The target is a carrier domain-containing protein from Actinomycetes.

Target sequence: MPATVTAEAVLDLIRAELVDSGVEEDTIEPGAKFDDLDIDSLDAAELMATIKRTYGVTIPRAELADVTVGRLASDVAEKAGL

Starting antibody Fv, numbered sequentially along each chain: VH: DVQLQESGPSLVKPSQTLSLTCSVTGDSIKVKIWSWIRKFPGNRLEYMGYVSKKGKTSYNPSLKSRISITRDTSKNQYYLDLNSVTTEDTATYYCANLPKAYWGQGTLVTVSA VL: DIVLTQSPATLSVTPGNSVSLSCRASQSVLRSLHWYQQKSHESPRLLIKAASTLESGIPSRFSGSGSGTDFTLSINSVETEDFGMYFCQQRFTENPTFGGGTKLEIK

Backbone model:
Amino acid sequence: MPATVTAEAVLDLIRAELVDSGVEEDTIEPGAKFDDLDIDSLDAAELMATIKRTYGVTIPRAELADVTVGRLASDVAEKAGL
Amino acid sequence: DVQLQESGPSLVKPSQTLSLTCSVTGDSIKVKIWSWIRKFPGNRLEYMGYVSKKGKTSYNPSLKSRISITRDTSKNQYYLDLNSVTTEDTATYYCANLPKAYWGQGTLVTVSA
Amino acid sequence: DIVLTQSPATLSVTPGNSVSLSCRASQSVLRSLHWYQQKSHESPRLLIKAASTLESGIPSRFSGSGSGTDFTLSINSVETEDFGMYFCQQRFTENPTFGGGTKLEIK
């Protein structure tokens, strides 16, 4: 594990992965609900796999329904520090 | 270039519904998220809410019981309805797409008997 | 809601001098802090997005710094067109909030 995982770093990874999946960058705001983004289930699964590979954190797909991008980043960072 | 223009009445009586229209040109409202923001006398800005690309809404909790944001994609317009207004709702109302720098010119709505 | 406290409320400056404007958040907003300028009779204009990224078309004398709870907008060598109101905004939560603003005025 890296010495410290910051929510800011996780947010940057999430933003980069969503842009790679074709999501328009200006829609990827920390306050935006993840469910409001234009991604399909495959892209979402790939993002979660990348998070698990990078930080060792698993986020259930069901928890993505009401979470904002920024809250997801913070939750991942917190869990990675455990 | 994207342009936004607010329209609606400039004077509304207390207890009535304040209704505004934002007309968007240069882009389809289906492909972005569109917001309403207001500026009170004294320069305080307040975010009111948005309508998403899928037509879902999210509102400022302080307004949630009184606010409705809707859209008509065939007219490329979105709307604000604010119910049960009081003089404290007097403000300049802006439509906007944030964080991009697309703001309307703003329209002053005065709530007065 | 996240409260943003801007200071000072009013800042008087002679053109040519440099200034710094403060925005403090009641809880961490990471880097999701944006700066707007609003001149009299104009709509707000985005200056800085995500704490430190200069918006296209904004002069390089503007810069932003900070993360978490403490943020600064800096203007090097203030020009006469820079006078007006400056607002910070967080978009870390679903309910974006604005600071109360700083009025930049000629000394």

All structures and binding effects here come from computation rather than measurement.

Problem: How does combining heavy Ser52Tyr and Leu98Phe with light Ser32His and Phe92Arg affect the bound state?

Solution: It is predicted to be destabilised, so the starting design remains the reference. There, light Ser32 rests against target Pro30 and light Phe92 against target Gly70, while heavy Ser52 grazes target Asp36. The mutant cannot be placed reliably, and no single substitution can be blamed.

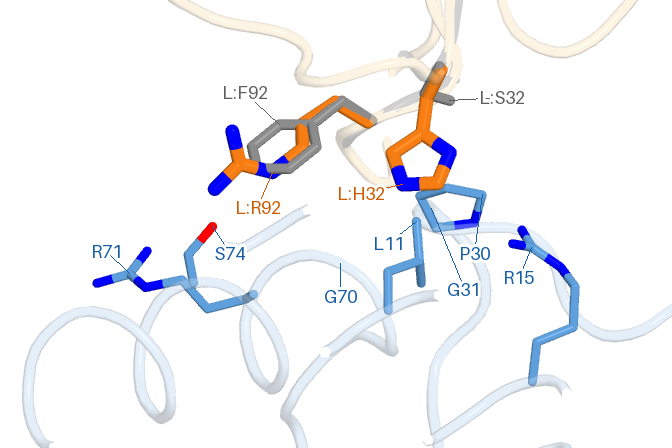
Light Phe92Arg and Ser32His are overlaid on the reference pose near target Pro30 and Gly70, with old side chains gray, new ones orange and target residues blue. Each close-up shows one of several predicted models, with close polar atoms joined by dashes; the description keeps to bonds found in a majority of the models.

Problem: Would heavy Pro99Glu with light Arg31Gly and Ser32Asp count as affinity-maturing?

Solution: No, predicted affinity erodes. In the reference, heavy Pro99 lies against target Glu29, and light Arg31 forms a salt bridge with target Glu8. The mutant's pose is uncertain, but adding acids while removing a positive charge plausibly repels this acidic surface.

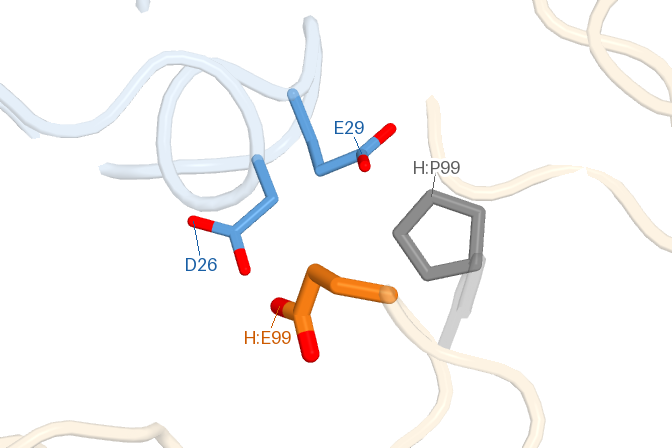
Heavy Pro99Glu is shown with target Asp26 and Glu29.

Problem: Does light Arg91Val weaken or strengthen binding?

Solution: It weakens predicted binding. This CDR-L3 arginine pairs with target Glu29, and its backbone hydrogen-bonds to that of target Gly31. Short, uncharged valine cannot make the salt bridge, which may explain why no dependable pose emerges.

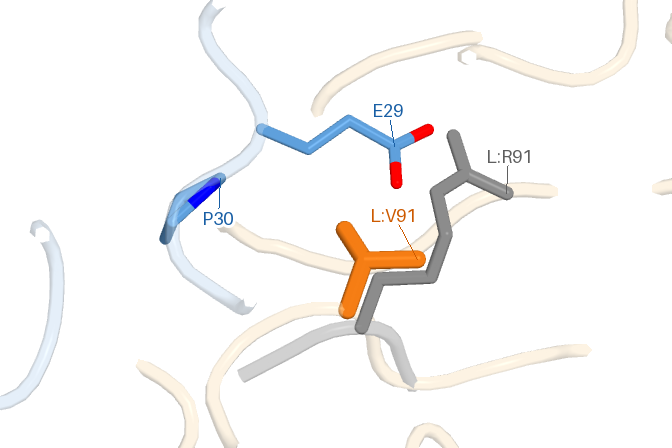
Light Arg91Val is shown with target Glu29 and Pro30.

Problem: Is binding enhanced by light Arg31Ile?

Solution: No, modelled binding is diminished. The CDR-L1 arginine lies along target Glu8 and pairs with its charge. The mutant has no clear placement; a branched hydrocarbon is probably a poor partner for that carboxylate.

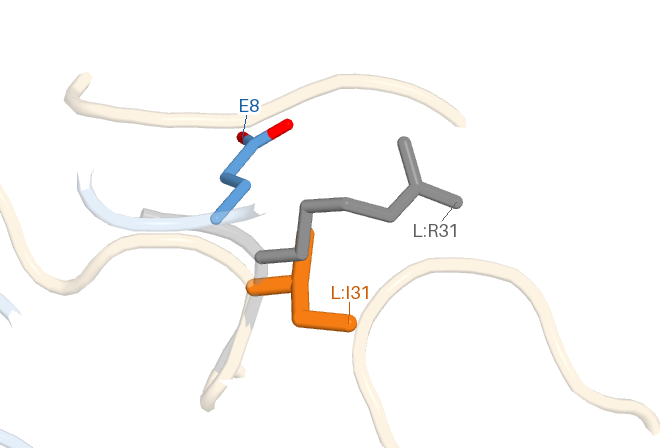
Light Arg31Ile appears beside target Glu8.

Problem: What do heavy Lys54Arg and Lys100Asn with light Glu94Tyr do to the bound state?

Solution: They are predicted to destabilise it. The reference has salt bridges from heavy Lys100 to target Asp26 and from light Glu94 to target Lys33. Neutral replacements can keep neither, a likely cost, although the mutant's contacts are unresolved and heavy Arg54 may also matter.

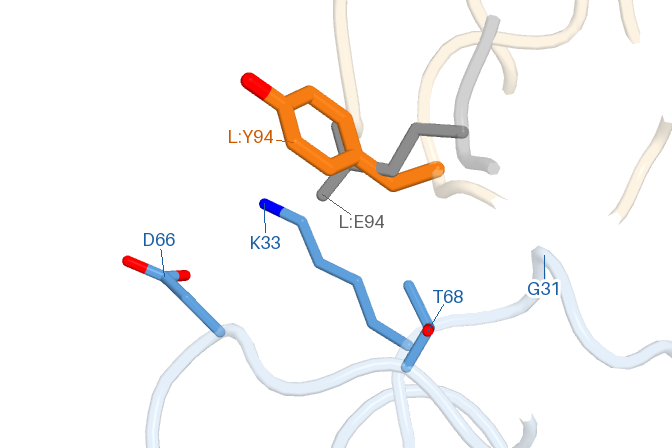
Light Glu94Tyr is shown with target Lys33 and Thr68.

Problem: Would heavy Lys54Tyr mature affinity?

Solution: No, computed affinity falls. This CDR-H2 lysine donates a hydrogen bond to the backbone of target Asp35. Tyrosine yields no trustworthy pose, suggesting that a flexible, positive side chain suits this acidic stretch better than an aromatic ring.

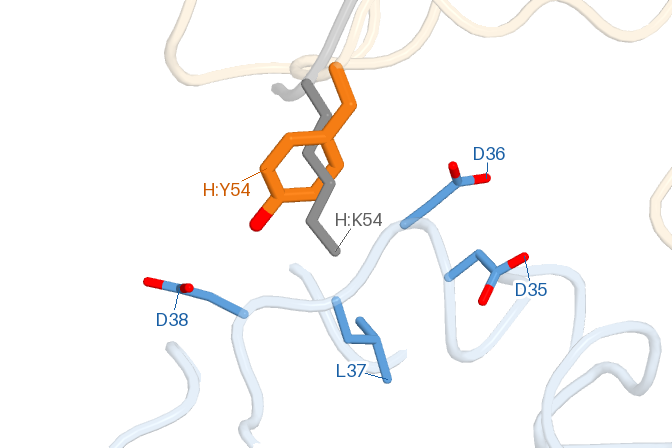
Heavy Lys54Tyr appears beside target Asp35, Asp36, Leu37 and Asp38.

Problem: Does heavy Leu98Val with light Phe92Leu and Thr93Val weaken or strengthen binding?

Solution: Binding is expected to weaken. In the reference, light Phe92 covers target Gly70, light Thr93 skims target Gly31, and heavy Leu98 makes no lasting contact. A flat ring may fit over glycine better than leucine does, but the grouped substitutions and an uncertain pose leave that unproven.

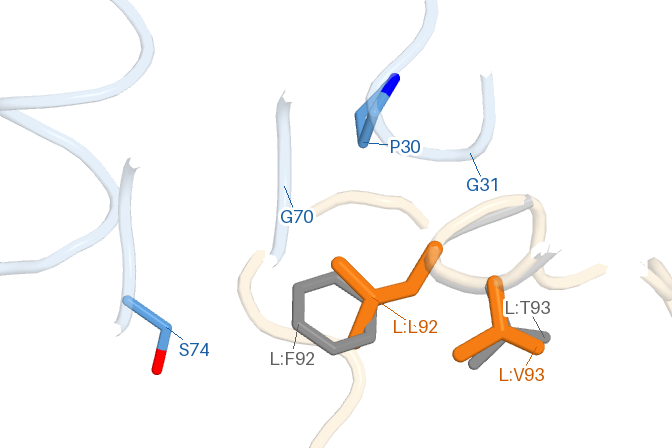
Light Phe92Leu and Thr93Val are shown with target Gly31 and Gly70.

Problem: Is binding enhanced by heavy Pro99Tyr?

Solution: No, predicted binding is essentially unaltered, and the reference keeps proline. Tyrosine retains this CDR-H3 position's contact with target Glu29 and also reaches target Thr27. Elsewhere, heavy Tyr50 settles against target Asp36 while light Arg31 loses its packing against target Glu8, so gains and losses may cancel.

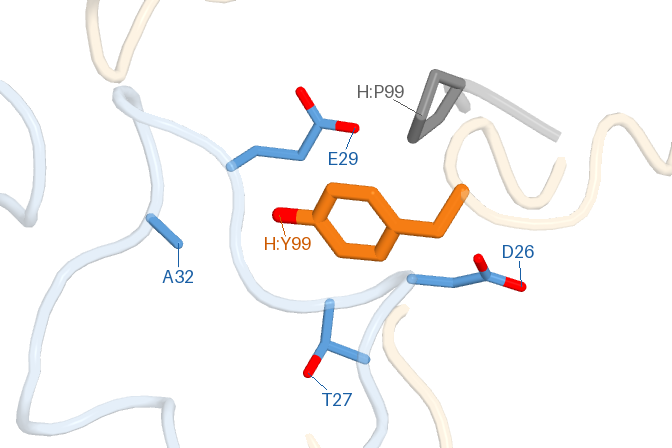
Heavy Pro99Tyr appears with target Thr27 and Glu29.

Problem: How would you characterise the impact of heavy Lys100Gly on the bound state?

Solution: The modelled bound state is destabilised. Glycine removes the CDR-H3 side chain that touches target Asp26 and pairs with its charge, and the pose becomes uncertain. Added loop flexibility could matter as much as the missing salt bridge.

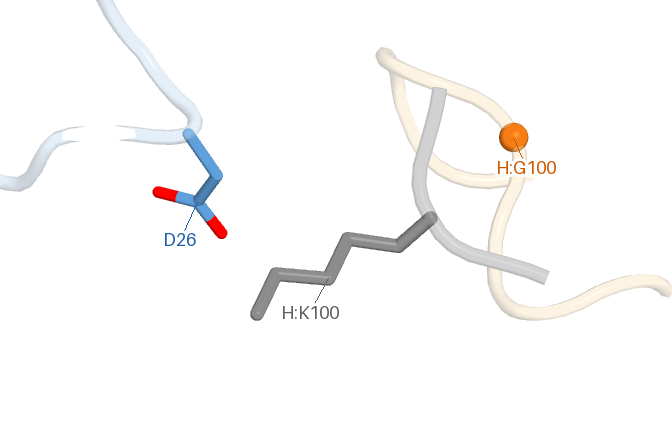
Heavy Lys100Gly is overlaid on the reference pose beside target Asp26.

Problem: Would heavy Ser52Leu, Lys54Arg and Leu98Ile with light Ser32Asn be affinity-maturing?

Solution: No, they erode predicted affinity. In the reference, heavy Ser52 and Lys54 face target Asp36 and Asp35, and light Ser32 meets target Pro30. Leucine offers an aspartate no hydrogen bond, but without a reliable pose the cause stays open.

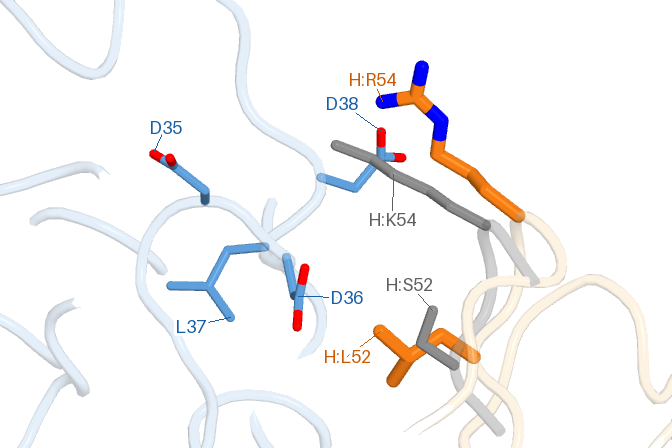
Heavy Lys54Arg and Ser52Leu are shown with target Asp35 and Asp36.

Problem: Does heavy Ser52Asn weaken or strengthen binding?

Solution: It greatly strengthens predicted binding, and this mutant becomes the reference. Serine only brushes target Asp36, whereas asparagine hydrogen-bonds to it. Heavy Ile33 and Tyr50 now also press against that aspartate, and light Arg91 against target Glu29. The slightly longer side chain seems to bring a donor within reach of the carboxylate, helping the surrounding interface close up.

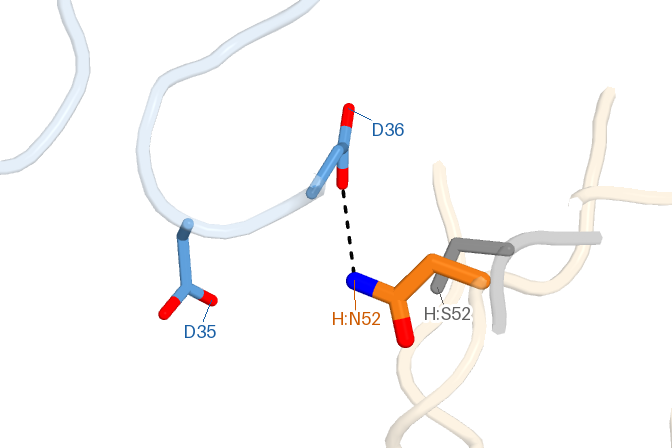
Heavy Ser52Asn appears beside target Asp35 and Asp36.

Problem: Is binding enhanced by heavy Lys30Ser, Val31Ser and Lys100Ala?

Solution: Yes, computed binding is enhanced, and all three enter the reference. Neither CDR-H1 position engages the target steadily, before or after, and alanine gives up salt bridges to target Glu24 and Asp26. However, light Ser32 gains a hydrogen bond to target Glu29, and light Lys49 comes to rest against target Asp26. These contacts may compensate, though no substitution can be credited alone.

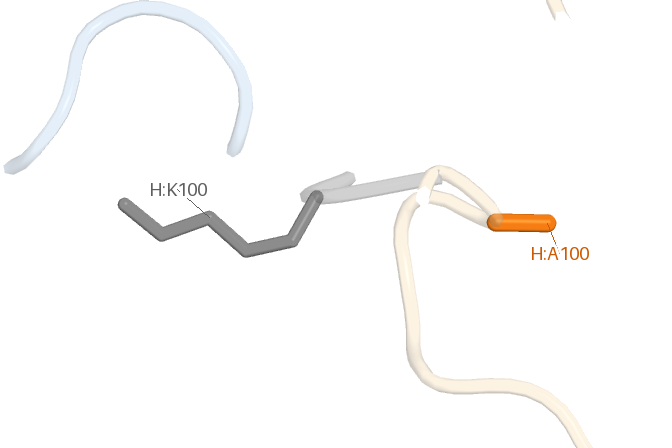
Heavy Lys100Ala is shown with the earlier binder overlaid on the new pose.

Problem: How does heavy Ile33Asp with light Arg31Tyr and Thr93Phe affect the bound state?

Solution: It is predicted to be destabilised. Light Tyr31 lies against target Glu8, Leu11 and Asp12, hydrogen-bonding to the last, while light Phe93 remains marginal. But heavy Asp33 loses isoleucine's contact with target Asp36, and heavy Tyr50 and Asn52 lose their hydrogen bonds to it. Repulsion between the aspartates may outweigh the gains, even though heavy Lys56 now pairs with target Asp36.

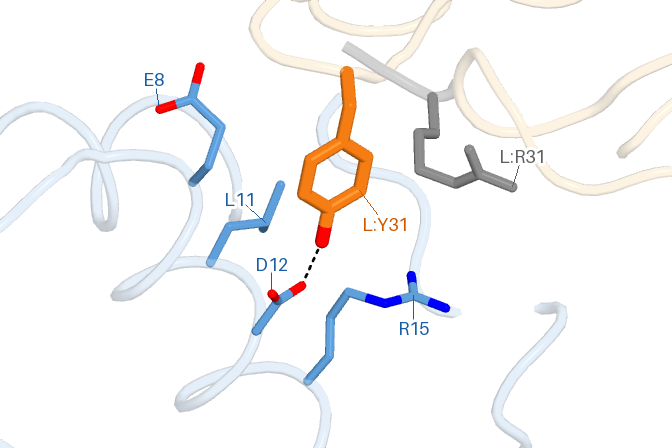
Light Arg31Tyr is shown with target Glu8, Leu11 and Asp12.

Problem: Would heavy Tyr50Arg with light His34Arg, Arg91His and Phe92Tyr mature affinity?

Solution: No, predicted affinity drops sharply. In the reference, heavy Tyr50 hydrogen-bonds to target Asp36, light His34 and Arg91 hold target Glu29, and the backbones of light Arg91 and Phe92 bond to target Gly31. No credible pose remains, perhaps because both acidic sites are disturbed at once.

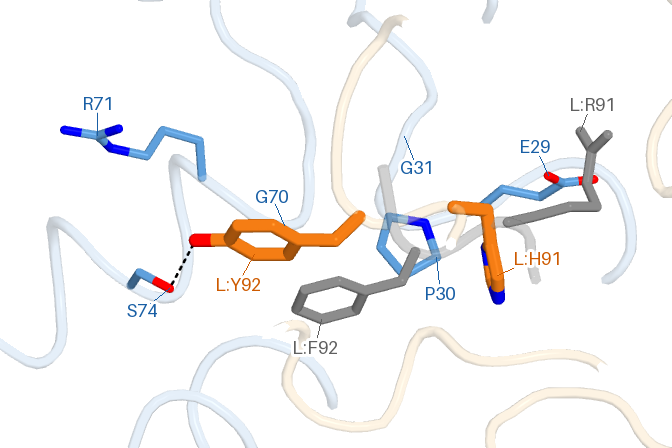
Light Arg91His and Phe92Tyr appear with target Glu29, Pro30 and Gly31.

Problem: Do heavy Ile29Val, Tyr50His and Thr57Ala weaken or strengthen binding?

Solution: They strengthen modelled binding and join the reference. Heavy His50, a smaller polar ring, preserves tyrosine's packing and hydrogen bond with target Asp36. Heavy positions 29 and 57 have no persistent target contact in either form, so the contacts do not explain the gain.

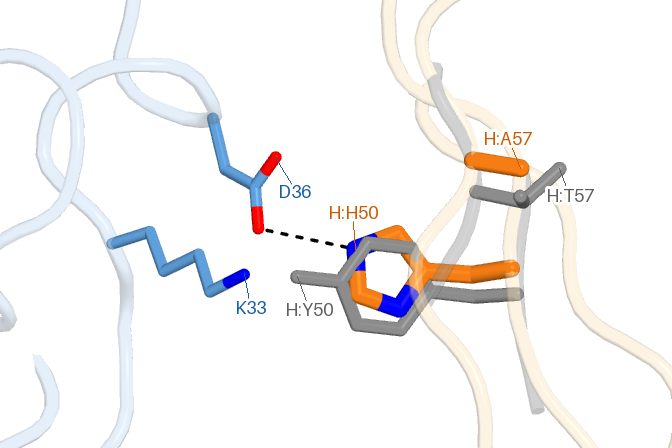
Heavy Tyr50His and Thr57Ala are shown with target Lys33 and Asp36.

Problem: Is binding enhanced by heavy Lys32His, Ile33Thr and Ala100Lys with light Asn95His?

Solution: Yes, predicted binding is enhanced, making this the reference. Restored heavy Lys100 forms salt bridges with target Glu24 and Asp26. Heavy His32 and Thr33 only graze the target, and light His95 makes no steady contact. The pose shifts, bringing heavy Pro99 against target Glu29, light Leu30 against target Ala7 and light Phe92 against target Gly70. Heavy His50 and light Ser32 lose their hydrogen bonds, and heavy Lys54 loses a salt bridge to target Asp35. The regained charge pairing plausibly helps, but its effect is not isolated.

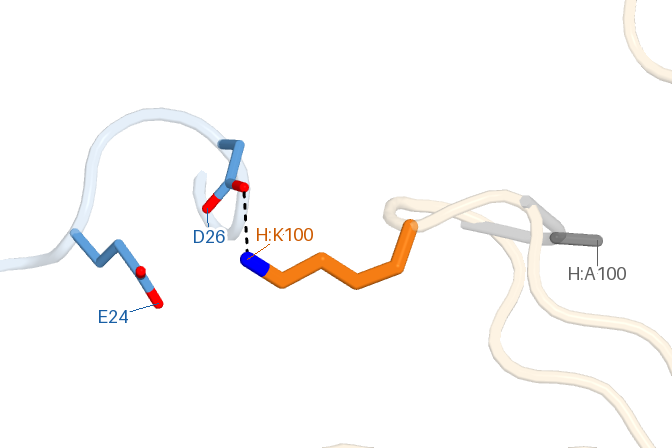
Heavy Ala100Lys appears near target Glu24 and Asp26, with the earlier binder overlaid on the new pose.

Problem: What do heavy Asn52Tyr and Lys54Asn with light Leu30Tyr and Glu94Trp do to the bound state?

Solution: They are predicted to destabilise it severely. In the reference, heavy Asn52 bonds to target Asp36, light Leu30 meets target Ala7 and Glu8, and light Glu94 pairs with target Lys33. The mutant's placement is unresolved; bulky rings may crowd these sites while removing well-matched polar partners.

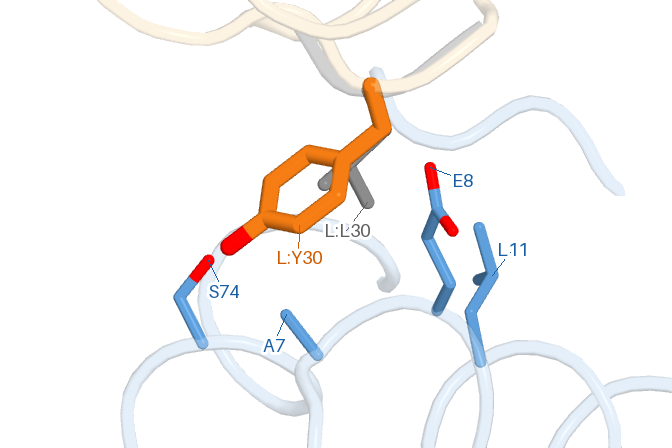
Light Leu30Tyr is overlaid on the reference pose near target Ala7, Glu8 and Leu11.

Problem: Would heavy Thr33Ile and Lys54Tyr with light Arg91Ser and Phe92Leu count as affinity-maturing?

Solution: No, computed affinity erodes greatly. Both light positions keep their backbone bonds to target Gly31, but serine replaces the salt bridge to target Glu29 with a hydrogen bond and packing, and leucine loses target Gly70. Heavy Ile33 and Tyr54 lean on target Asp36 and Asp35, respectively, while target Asp26 switches partners from heavy Lys100 to light Lys49. The CDR-L3 losses probably outweigh the added contacts.

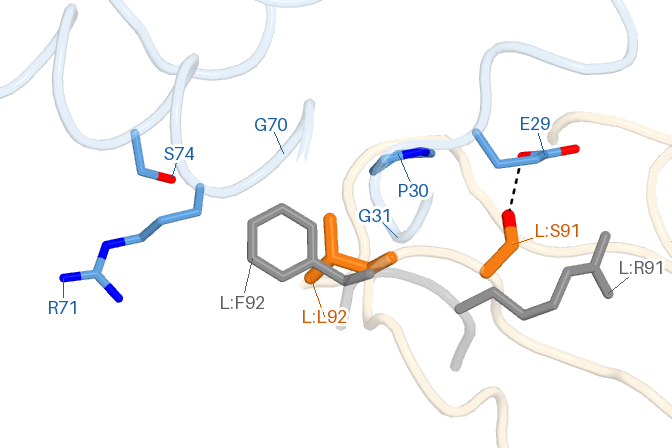
Light Phe92Leu and Arg91Ser are shown with target Glu29, Gly31 and Gly70.

The best design overall is predicted to bind far better than the start. It carries heavy Ile29Val, Lys30Ser, Val31Ser, Lys32His, Ile33Thr, Tyr50His, Ser52Asn and Thr57Ala, plus light Asn95His.

Its sequence: VH: DVQLQESGPSLVKPSQTLSLTCSVTGDSVSSHTWSWIRKFPGNRLEYMGHVNKKGKASYNPSLKSRISITRDTSKNQYYLDLNSVTTEDTATYYCANLPKAYWGQGTLVTVSA VL: DIVLTQSPATLSVTPGNSVSLSCRASQSVLRSLHWYQQKSHESPRLLIKAASTLESGIPSRFSGSGSGTDFTLSINSVETEDFGMYFCQQRFTEHPTFGGGTKLEIK

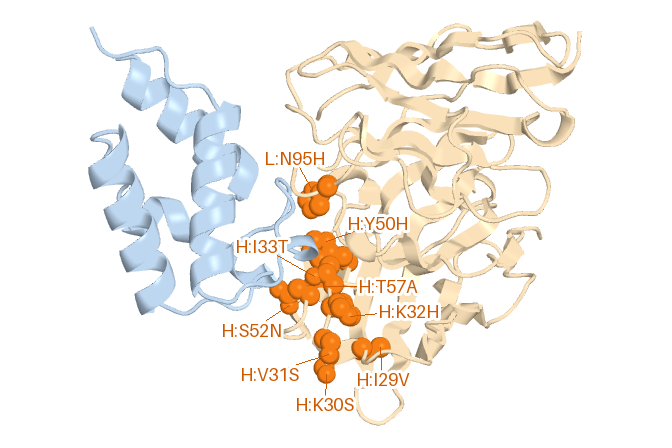
The whole final complex shows the target in pale blue and the binder in pale orange, with side chains that differ from the start as orange spheres.

The predictions favor a binder that meets this acidic target with well-placed hydrogen-bond donors and positive charges. The clearest preference is asparagine at heavy 52, facing target Asp36, the only substitution to improve predicted binding on its own. Around it, heavy Lys53 pairs with target Asp38, heavy Lys56 with target Asp35, and heavy Lys100 with target Glu24 and Asp26, although alanine is tolerated at heavy 100 in one combination. The light chain supplies Arg91 for target Glu29 and an acid, Glu94, for target Lys33.

The favored interface also keeps the CDR-L3 backbone bonded to target Gly31, with close packing from light Phe92 on target Gly70, light Leu30 on target Ala7 and Glu8, small light Ser32 on target Pro30, and proline or tyrosine at heavy 99 on target Glu29.

The predictions disfavor valine at light 91, isoleucine at light 31, tyrosine at heavy 54 and glycine at heavy 100. Less certainly, since the evidence comes from combined substitutions, they argue against new acids facing the target's carboxylates, bulky or hydrophobic residues at heavy 52, and replacing light Phe92.